# Fitting a Nanobody to a NIPSNAP Family Protein

What would you offer a lone aspartate? It sits in a loop of the target, a NIPSNAP family protein from *Bowmanella denitrificans*, and it is the only charged residue at a site otherwise made of helix residues, some oily, some carrying amides. The binder is a nanobody, and it reaches the site with its CDR1 and CDR3 loops. The structures and the binding effects discussed here are all computed; nobody has measured them.

Target: MTITCFIRYRLDPAKLDSFRLYAQNWAQIIPACGGQLVGYFLPYEGCNVEGFGLISFASLAEYEAYRQRLKQDPAAKQNFKFAQQEGFILAEYRTFLEAEAQSYLSLVSAGQANDCRHL

Starting nanobody, the first parent sequence: QVQLVESGGSLVQPGGSLRLSCAASGRTFSGFIMGWFRQAPGKEREFVAAINSKTGSTNYADSAKGRFTLSRDNTKNTVYLQMNSLKPDDTAVYYCAATLPLPKYTEADDYAYWGQGTQVTVSS

Folding the sequences together gives this model.
């Protein structure tokens, strides 16, 4: 069973470049702490204040272990400090969802991270 | 466990050259800024140089410009500091450090990961 942490961010629209950097940094940090990063999503069209981050785990127990690693990771602390100092996140909401297995596609590299054969 | 391990520090005469290495383990730093700092006795750690491991972009302190060259080998997770035309004022413990590619990276407090240091002594 796959559990997905669905994070909705309310953002300062004047600081989306800072949120982009924040998301790029998570792409390196989250896997190192045991999270399966699905992706980060920035405002594009329509609403200009919402961003999203989706991270999958095998269970809530693995999510909790990931949170403990995150708390101890120096790069994670750095990225949290960056967000606090820049103030681009106005609010953050988390929902834990069960991923429906037949619809859930993970880009797992068999040597390559960019295999898009399913599209 | 993440480690940065410096090597290559030694005693050298003025005008000489040294090459310092910083080998990283426990994670990849190919998306990080890798920096060199130095600390002489009784002084605070001083920025020397930094390289963005992803882009190859470099930044040198004024004291290092024209004499020191940073390079990287992402396949070995290693950065190198080539130090030429060494002066007695370059005598210090040299530290390798790593930080996320954030806008500020020239102060010691900007860095999340540190090595143990390697001693460089420039003396007659």
């Amino acid at each position: 069973m796959t559990i997905t942490c669905f994070i909705r961010y309310r953002l300062d629209p004047a600081k989306l470049d800072s949120f982009r950097l924040y998301a790029q940094n998570w792409a390196q940090i989250i896997p190192a702490c045991g999270g399966q990063l699905v992706g980060y999503f920035l405002p594009y069209e329509g609403c200009n204040v919402e961003g999203f981050g989706l991270i999958s785990f095998a269970s809530l127990a693995e999510y909790e272990a990931y949170r403990q690693r995150l708390k101890q990771d120096p790069a994670a602390k750095q990225n949290f400090k960056f967000a606090q100092q820049e103030g681009f996140i106005l609010a953050e909401y988390r929902t834990f969802l069960e991923a429906e297995a037949q619809s859930y596609l993970s880009l797992v590299s068999a040597g390559q991270a960019n295999d898009c054969r399913h599209l | 466990q993440v480690q940065l391990v410096e090597s290559g520090g030694s005693l050298v005469q003025p005008g000489g050259s040294l090459r310092l290495s910083c080998a990283a383990s426990g994670r990849t730093f190919s998306g990080f800024i890798m920096g060199w700092f130095r600390q002489a006795p009784g002084k605070e750690r001083e920025f020397v140089a930094a390289i963005n491991s992803k882009t190859g972009s470099t930044n040198y302190a004024d004291s290092a410009k024209g004499r020191f060259t940073l390079s990287r080998d992402n396949t070995k997770n290693t950065v190198y500091l080539q130090m030429n035309s060494l002066k007695p004022d370059d005598t210090a413990v040299y530290y390798c450090a790593a930080t996320l590619p954030l806008p500020k990276y020239t102060e010691a407090d900007d860095y999340a990961y540190w090595g143990q240091g390697t001693q460089v002594t420039v003396s007659s």

The aspartate is Asp73. In the starting model the binder's Arg27 forms a salt bridge with it, while the binder's Leu100 lies among the target's Asn25, Ile29, Ala75, Gln78 and Asn79. Both chains are numbered sequentially.

## 1. R27W and A112F

Could I trouble you to assess whether R27W with A112F makes this a better or a worse binder? Neither; predicted binding stays comparable, and the parent sequence stands.

In CDR1, Arg27 gives up its salt bridge with Asp73 and its side-chain hydrogen bond to the backbone of Gln28, and Trp27 finds no steady contact. In CDR3, Ala112 touches Pro74 and Gln78, and the larger Phe112 adds Ala75. Perhaps the gain in apolar surface offsets the lost charge pairing, but the two mutations are not separated.

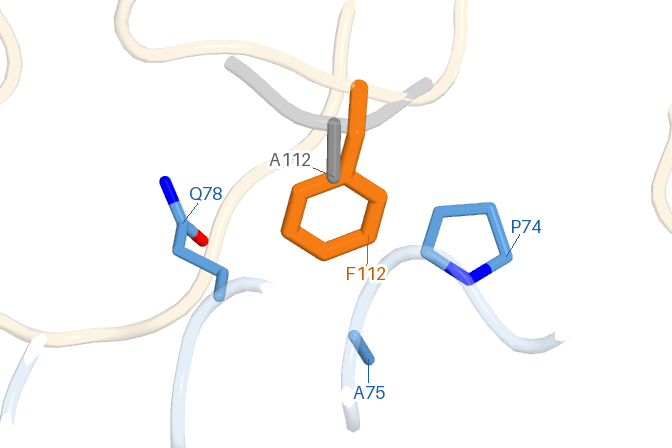
Close-up of A112F, with the old side chain in gray, the new one in orange and the target's Pro74, Ala75 and Gln78 in blue. Only one of the repeated predictions is pictured each time, with dashes for its possible hydrogen bonds; the description keeps to bonds found in a majority of the models.

## 2. T28S and P101M

Would one anticipate the mutant with T28S and P101M to bind the target less well than the parent sequence? No; better binding is predicted, and both mutations are carried forward.

Residue 28, in CDR1, has no steady contact before or after. In CDR3, Pro101 only grazes Leu21 and Asn25, whereas the backbone of Met101 hydrogen-bonds to Asn25. Proline has no backbone NH to offer, which may be why the swap helps. Elsewhere Arg27 loses its salt bridge, so the gain isn't a simple sum of contacts, and neither mutation can claim it alone.

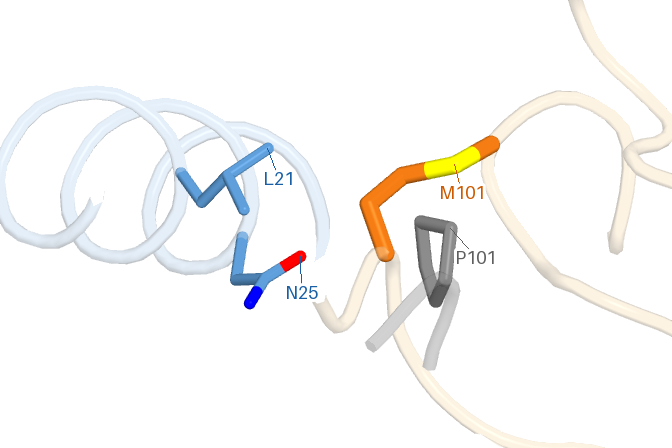
Close-up of P101M beside the target's Leu21 and Asn25.

## 3. T99I and M101N

Can you tell me, please, whether binding gets worse or better when T99I and M101N come together? Worse, by prediction, so the parent sequence keeps Thr99 and Met101.

Both sit in CDR3. Residue 99 touches Gln78 only lightly either way. Met101's backbone bond to Asn25 disappears, and Asn101 rests against Leu21 instead. That is a polar side chain against an oily one, a plausible weakness. The salt bridge from Arg27 to Asp73 returns, yet it doesn't rescue the mutant.

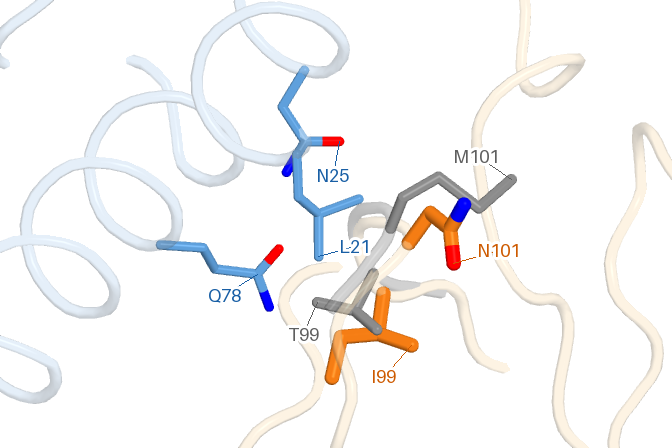
Close-up of T99I and M101N, with the target's Leu21, Asn25 and Gln78.

## 4. S53G and T99I

Does pairing S53G with T99I improve binding, or is it a liability? It's a liability, and a large one in the prediction; neither mutation is kept.

Ser53, in CDR2, has no steady target contact, and nor does Gly53. Ile99 loses even the light touch Thr99 has on Gln78. Around them, Arg27 regains its salt bridge with Asp73, but Phe32 leaves Ala75 and Asp110's neighbor Asp109 loses its backbone bond to Gln78. These mixed changes don't explain so large a drop.

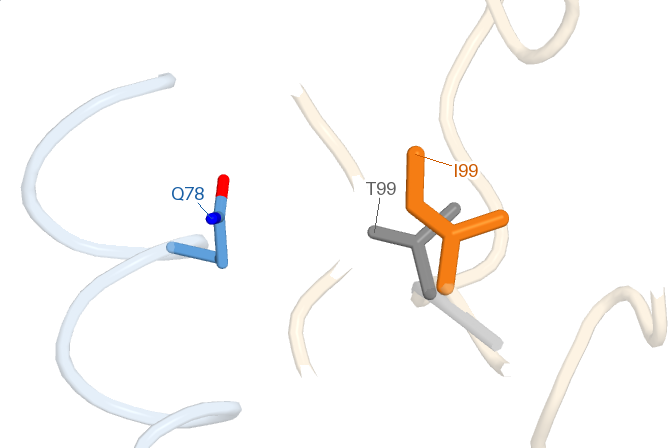
Close-up of T99I near the target's Gln78.

## 5. T99I, M101N and A112I

State how T99I, M101N and A112I together alter the interaction between binder and target. The interaction is enhanced, according to the prediction, and all three mutations enter the parent sequence.

Compare the third mutant, which has the first two mutations without A112I and is predicted worse. On that background, then, A112I makes the difference. Ala112 touches only Pro74; Ile112 reaches Pro74, Ala75 and Gln78, probably because it offers more apolar surface. Asn101 now keeps the backbone bond to Asn25, and Arg27 again pairs with Asp73.

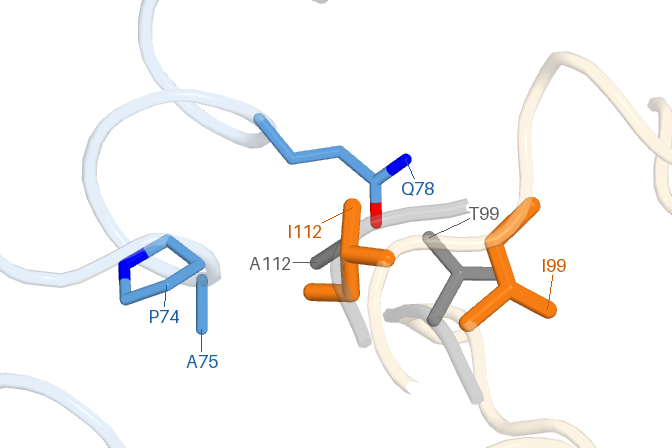
Close-up of T99I and A112I, with the target's Pro74, Ala75 and Gln78.

## 6. S30R, N101T and L102N

Could I trouble you to judge whether S30R, N101T and L102N make a better or a worse binder? A far worse one, by prediction; the parent sequence is unchanged.

In the parent sequence Ser30 grazes Gln28, the backbone of Asn101 bonds to Asn25, and Leu102 lies against Gln78 and Phe82. The mutant cannot be modelled in a dependable position, so its new contacts can't be read. Replacing oily Leu102 with a polar asparagine beside Phe82 is one likely cost, though the three mutations are not separated.

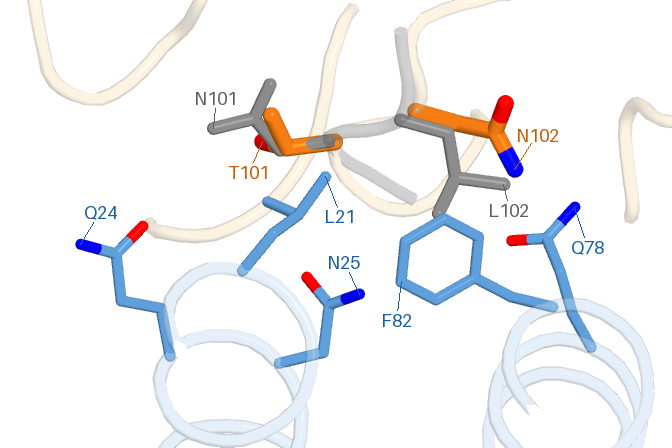
Close-up of N101T and L102N, with the target's Leu21, Gln24, Asn25, Gln78 and Phe82.

## 7. F29I and S53G

Would one anticipate the mutant with F29I and S53G to bind less well than the parent sequence? No; better binding is predicted, and both mutations are carried forward.

Neither residue 29 in CDR1 nor residue 53 in CDR2 has a steady target contact, before or after. The changes appear nearby: Arg27 now also rests on Ala32, and the backbone of Ser28 bonds to Gln28, while Gly31 gives up a similar bond. Any effect is presumably indirect. Notice that S53G also occurs in the fourth mutant, which is predicted far worse, so its company matters.

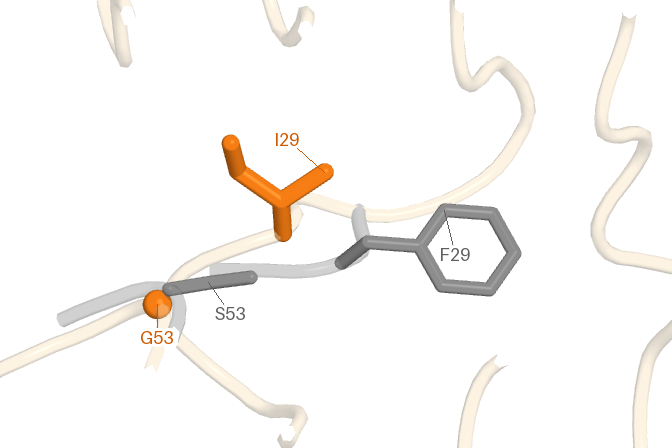
Close-up of F29I and S53G, with no target residue close enough to be drawn.

## 8. S28T, N101P and I112A

Can you tell me, please, whether S28T, N101P and I112A make binding worse or better? Much worse, by prediction, and the parent sequence keeps Ser28, Asn101 and Ile112.

Thr28 keeps the backbone bond to Gln28 and adds a side-chain one, so contact there isn't what is missing. Pro101 loses the backbone bond to Asn25, and Ala112 exchanges Ala75 for Pro74 while still touching Gln78. Less apolar surface at 112 is a reasonable suspect, in keeping with the fifth mutant, but the blame remains shared.

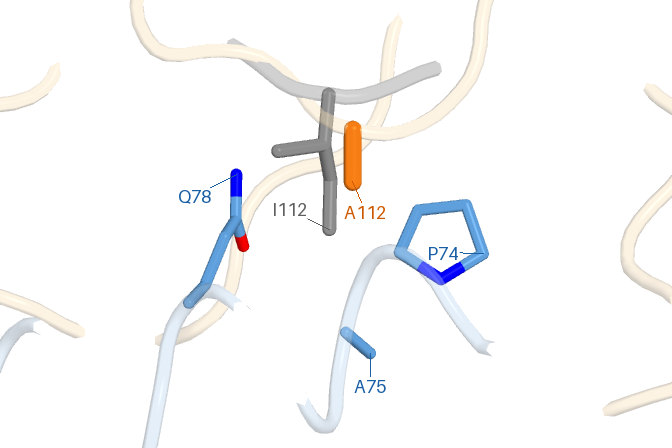
Close-up of I112A, with the target's Pro74, Ala75 and Gln78.

## 9. R27V and L100Q

Does the pair R27V and L100Q improve binding, or is it a liability? It's a liability, with a large predicted loss; neither mutation is kept.

Val27 has no charge to offer Asp73, and its contact with Ala32 goes too. Gln100 keeps its backbone bond to Gln78 and still touches Asn25 and Ala75, but it leaves Ile29 and Asn79. A polar side chain probably suits this partly oily pocket less well than leucine. Which mutation costs more is unknown.

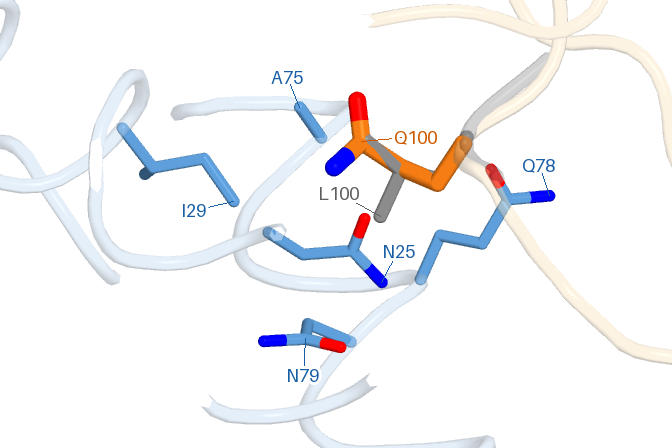
Close-up of L100Q, with the target's Asn25, Ile29, Ala75, Gln78 and Asn79.

## 10. G31N and L102G

State how G31N with L102G alters the interaction between binder and target. The interaction is greatly diminished, by prediction, and the parent sequence stands.

Asn31 gains contact with Gln28, but the neighboring Ser28 loses its backbone bond to that same residue. Gly102, having no side chain, leaves Gln78 and Phe82 and merely brushes Leu21. The lost apolar contact is a likely part of the cost, though G31N may contribute.

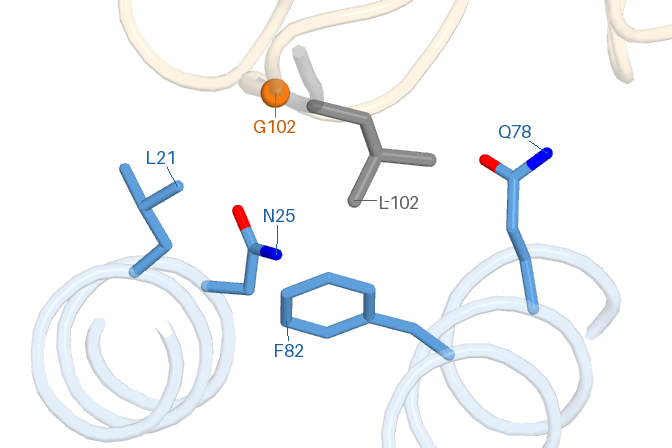
Close-up of L102G, with the target's Leu21, Asn25, Gln78 and Phe82.

## 11. K54R and K104R

Could I trouble you to assess whether K54R and K104R make a better or a worse binder? Neither; predicted binding is about the same, and the parent sequence keeps both lysines.

Arg54, in CDR2, makes slight contact with Gln24 where Lys54 has none that is steady. Residue 104, in CDR3, has none either way. Both mutations preserve positive charge, so a small effect is unsurprising.

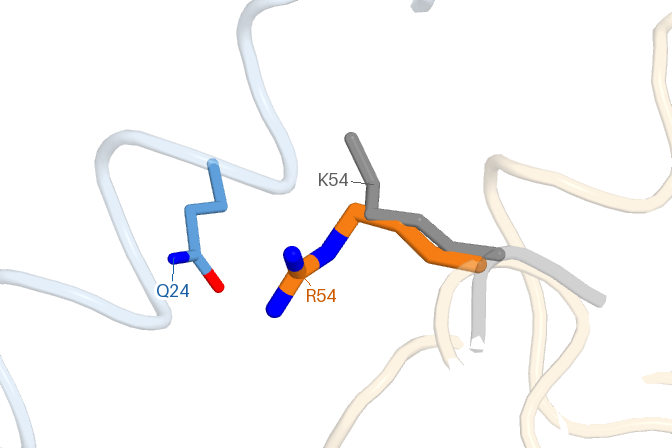
Close-up of K54R near the target's Gln24.

## 12. R27Y, S30Q and I99F

Would one anticipate the mutant with R27Y, S30Q and I99F to bind less well than the parent sequence? Yes, far weaker binding is predicted, and none of the three is kept.

The contacts look generous. Tyr27 touches Gln28, Ile29, Ala32, Asp73 and Ala75 and hydrogen-bonds to Asp73, while Phe99 settles against Gln78. But tyrosine is neutral, so the salt bridge is gone, and Asn101 loses its backbone bond to Asn25. Those losses may matter, but more contact plainly doesn't guarantee a better prediction.

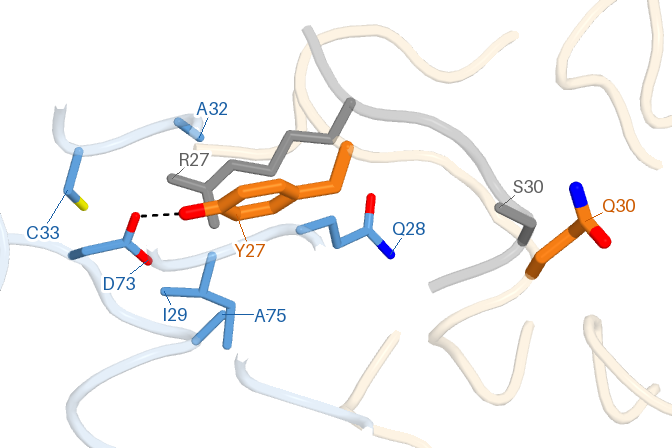
Close-up of R27Y and S30Q, with the target's Gln28, Ile29, Ala32, Cys33, Asp73 and Ala75.

## 13. I99L and D110K

Can you tell me, please, whether I99L and D110K make binding worse or better? Much worse, by prediction, so Ile99 and Asp110 stay.

Leu99 grazes Gln78 just as Ile99 does, and residue 110 keeps its backbone bond to Gln78. Only Pro103's contact with Leu21 is lost. D110K reverses a charge, which may be harmful, but the contacts themselves don't account for the size of the drop.

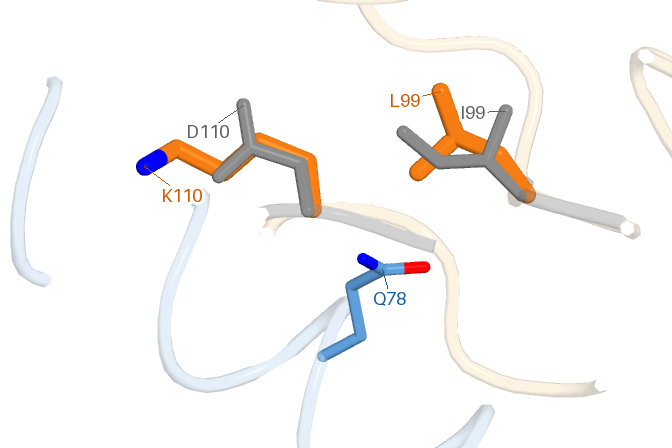
Close-up of I99L and D110K near the target's Gln78.

## 14. S28T and I99V

Does S28T with I99V improve binding, or is it a liability? It's a liability, predicted to bind worse, and the parent sequence is retained.

Here Thr28 loses the backbone bond to Gln28, while Val99 touches Gln78 as lightly as Ile99 does. Tyr113 gains a side-chain bond to the backbone of Ala75, evidently without compensating. Since Thr28 keeps its bond in the eighth mutant, the loss isn't an inevitable result of threonine.

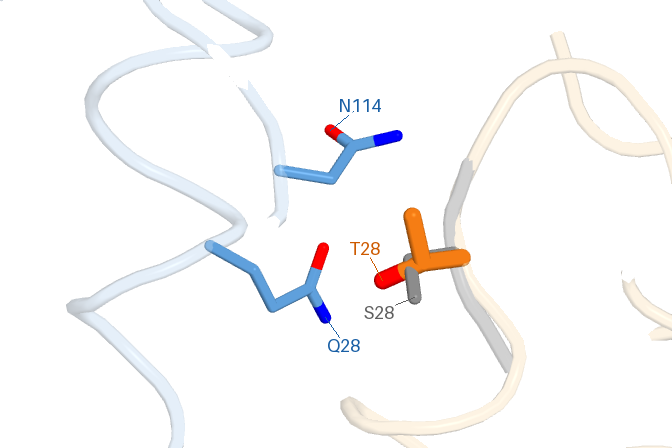
Close-up of S28T, with the target's Gln28 and Asn114.

## 15. G31E and D110N

State how G31E with D110N alters the interaction between binder and target. It is greatly diminished, by prediction, and neither mutation is kept.

Glu31 presses against Gln28, yet Ser28 loses its backbone bond there and Pro103 leaves Leu21. The same two losses accompany G31N, so a side chain larger than glycine's may disturb this region. Asn110 keeps the backbone bond to Gln78 but drops the negative charge, and its share is unresolved.

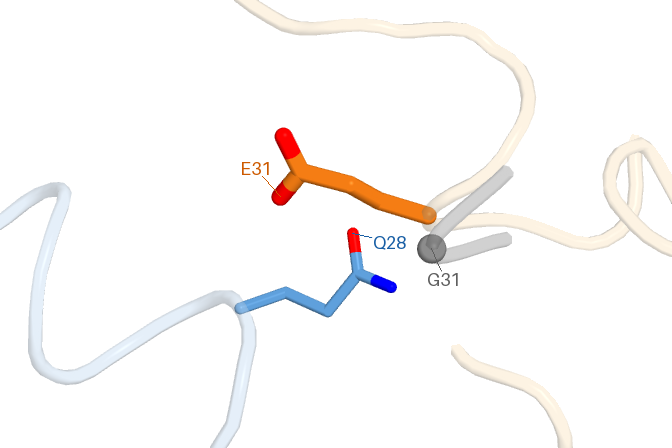
Close-up of G31E near the target's Gln28.

## The final design

The seventh mutant is the overall best, predicted to bind far better than the starting nanobody. It carries T28S, F29I, S53G, T99I, P101N and A112I.

Final nanobody: QVQLVESGGSLVQPGGSLRLSCAASGRSISGFIMGWFRQAPGKEREFVAAINGKTGSTNYADSAKGRFTLSRDNTKNTVYLQMNSLKPDDTAVYYCAAILNLPKYTEADDYIYWGQGTQVTVSS

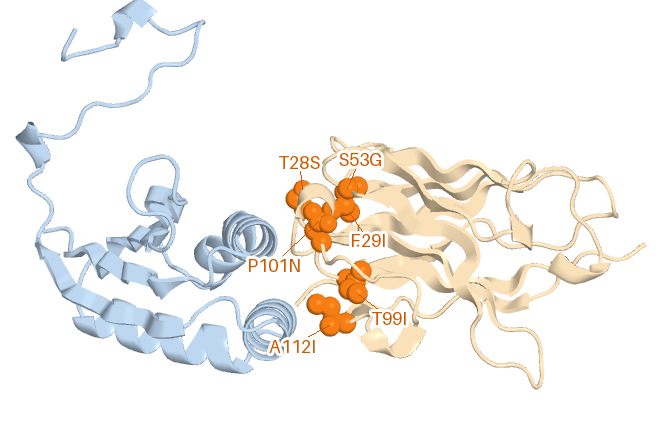
The whole final complex, with the target in pale blue, the binder in pale orange and the side chains that differ from the start as orange spheres.

## What does this target want from a binder?

The predictions favor an oily CDR3 core. Leucine at 100 and at 102 suits the surface around Ile29, Ala75, Gln78 and Phe82, and polar or missing side chains there accompany large predicted losses. At 112, isoleucine has the clearest support, because one comparison isolates it. At 101, a residue whose backbone can bond to Asn25 seems preferable to proline, and asparagine serves in the final design.

In CDR1, arginine at 27 answers Asp73 with opposite charge. Valine and tyrosine there appear only in much weaker mutants, although tryptophan is tolerated in the starting background, so the preference is not absolute. Small residues fit best at 28 and 31: serine and glycine. Aspartate at 110 is worth keeping, though its reason is unclear, and isoleucine at 99 is favored only in the right company.

What should one avoid? Polar replacements in the leucine core, bulk at 31, and the assumption that more contacts mean better binding. Most of these mutations were tried together, so treat each preference as a lead to test singly.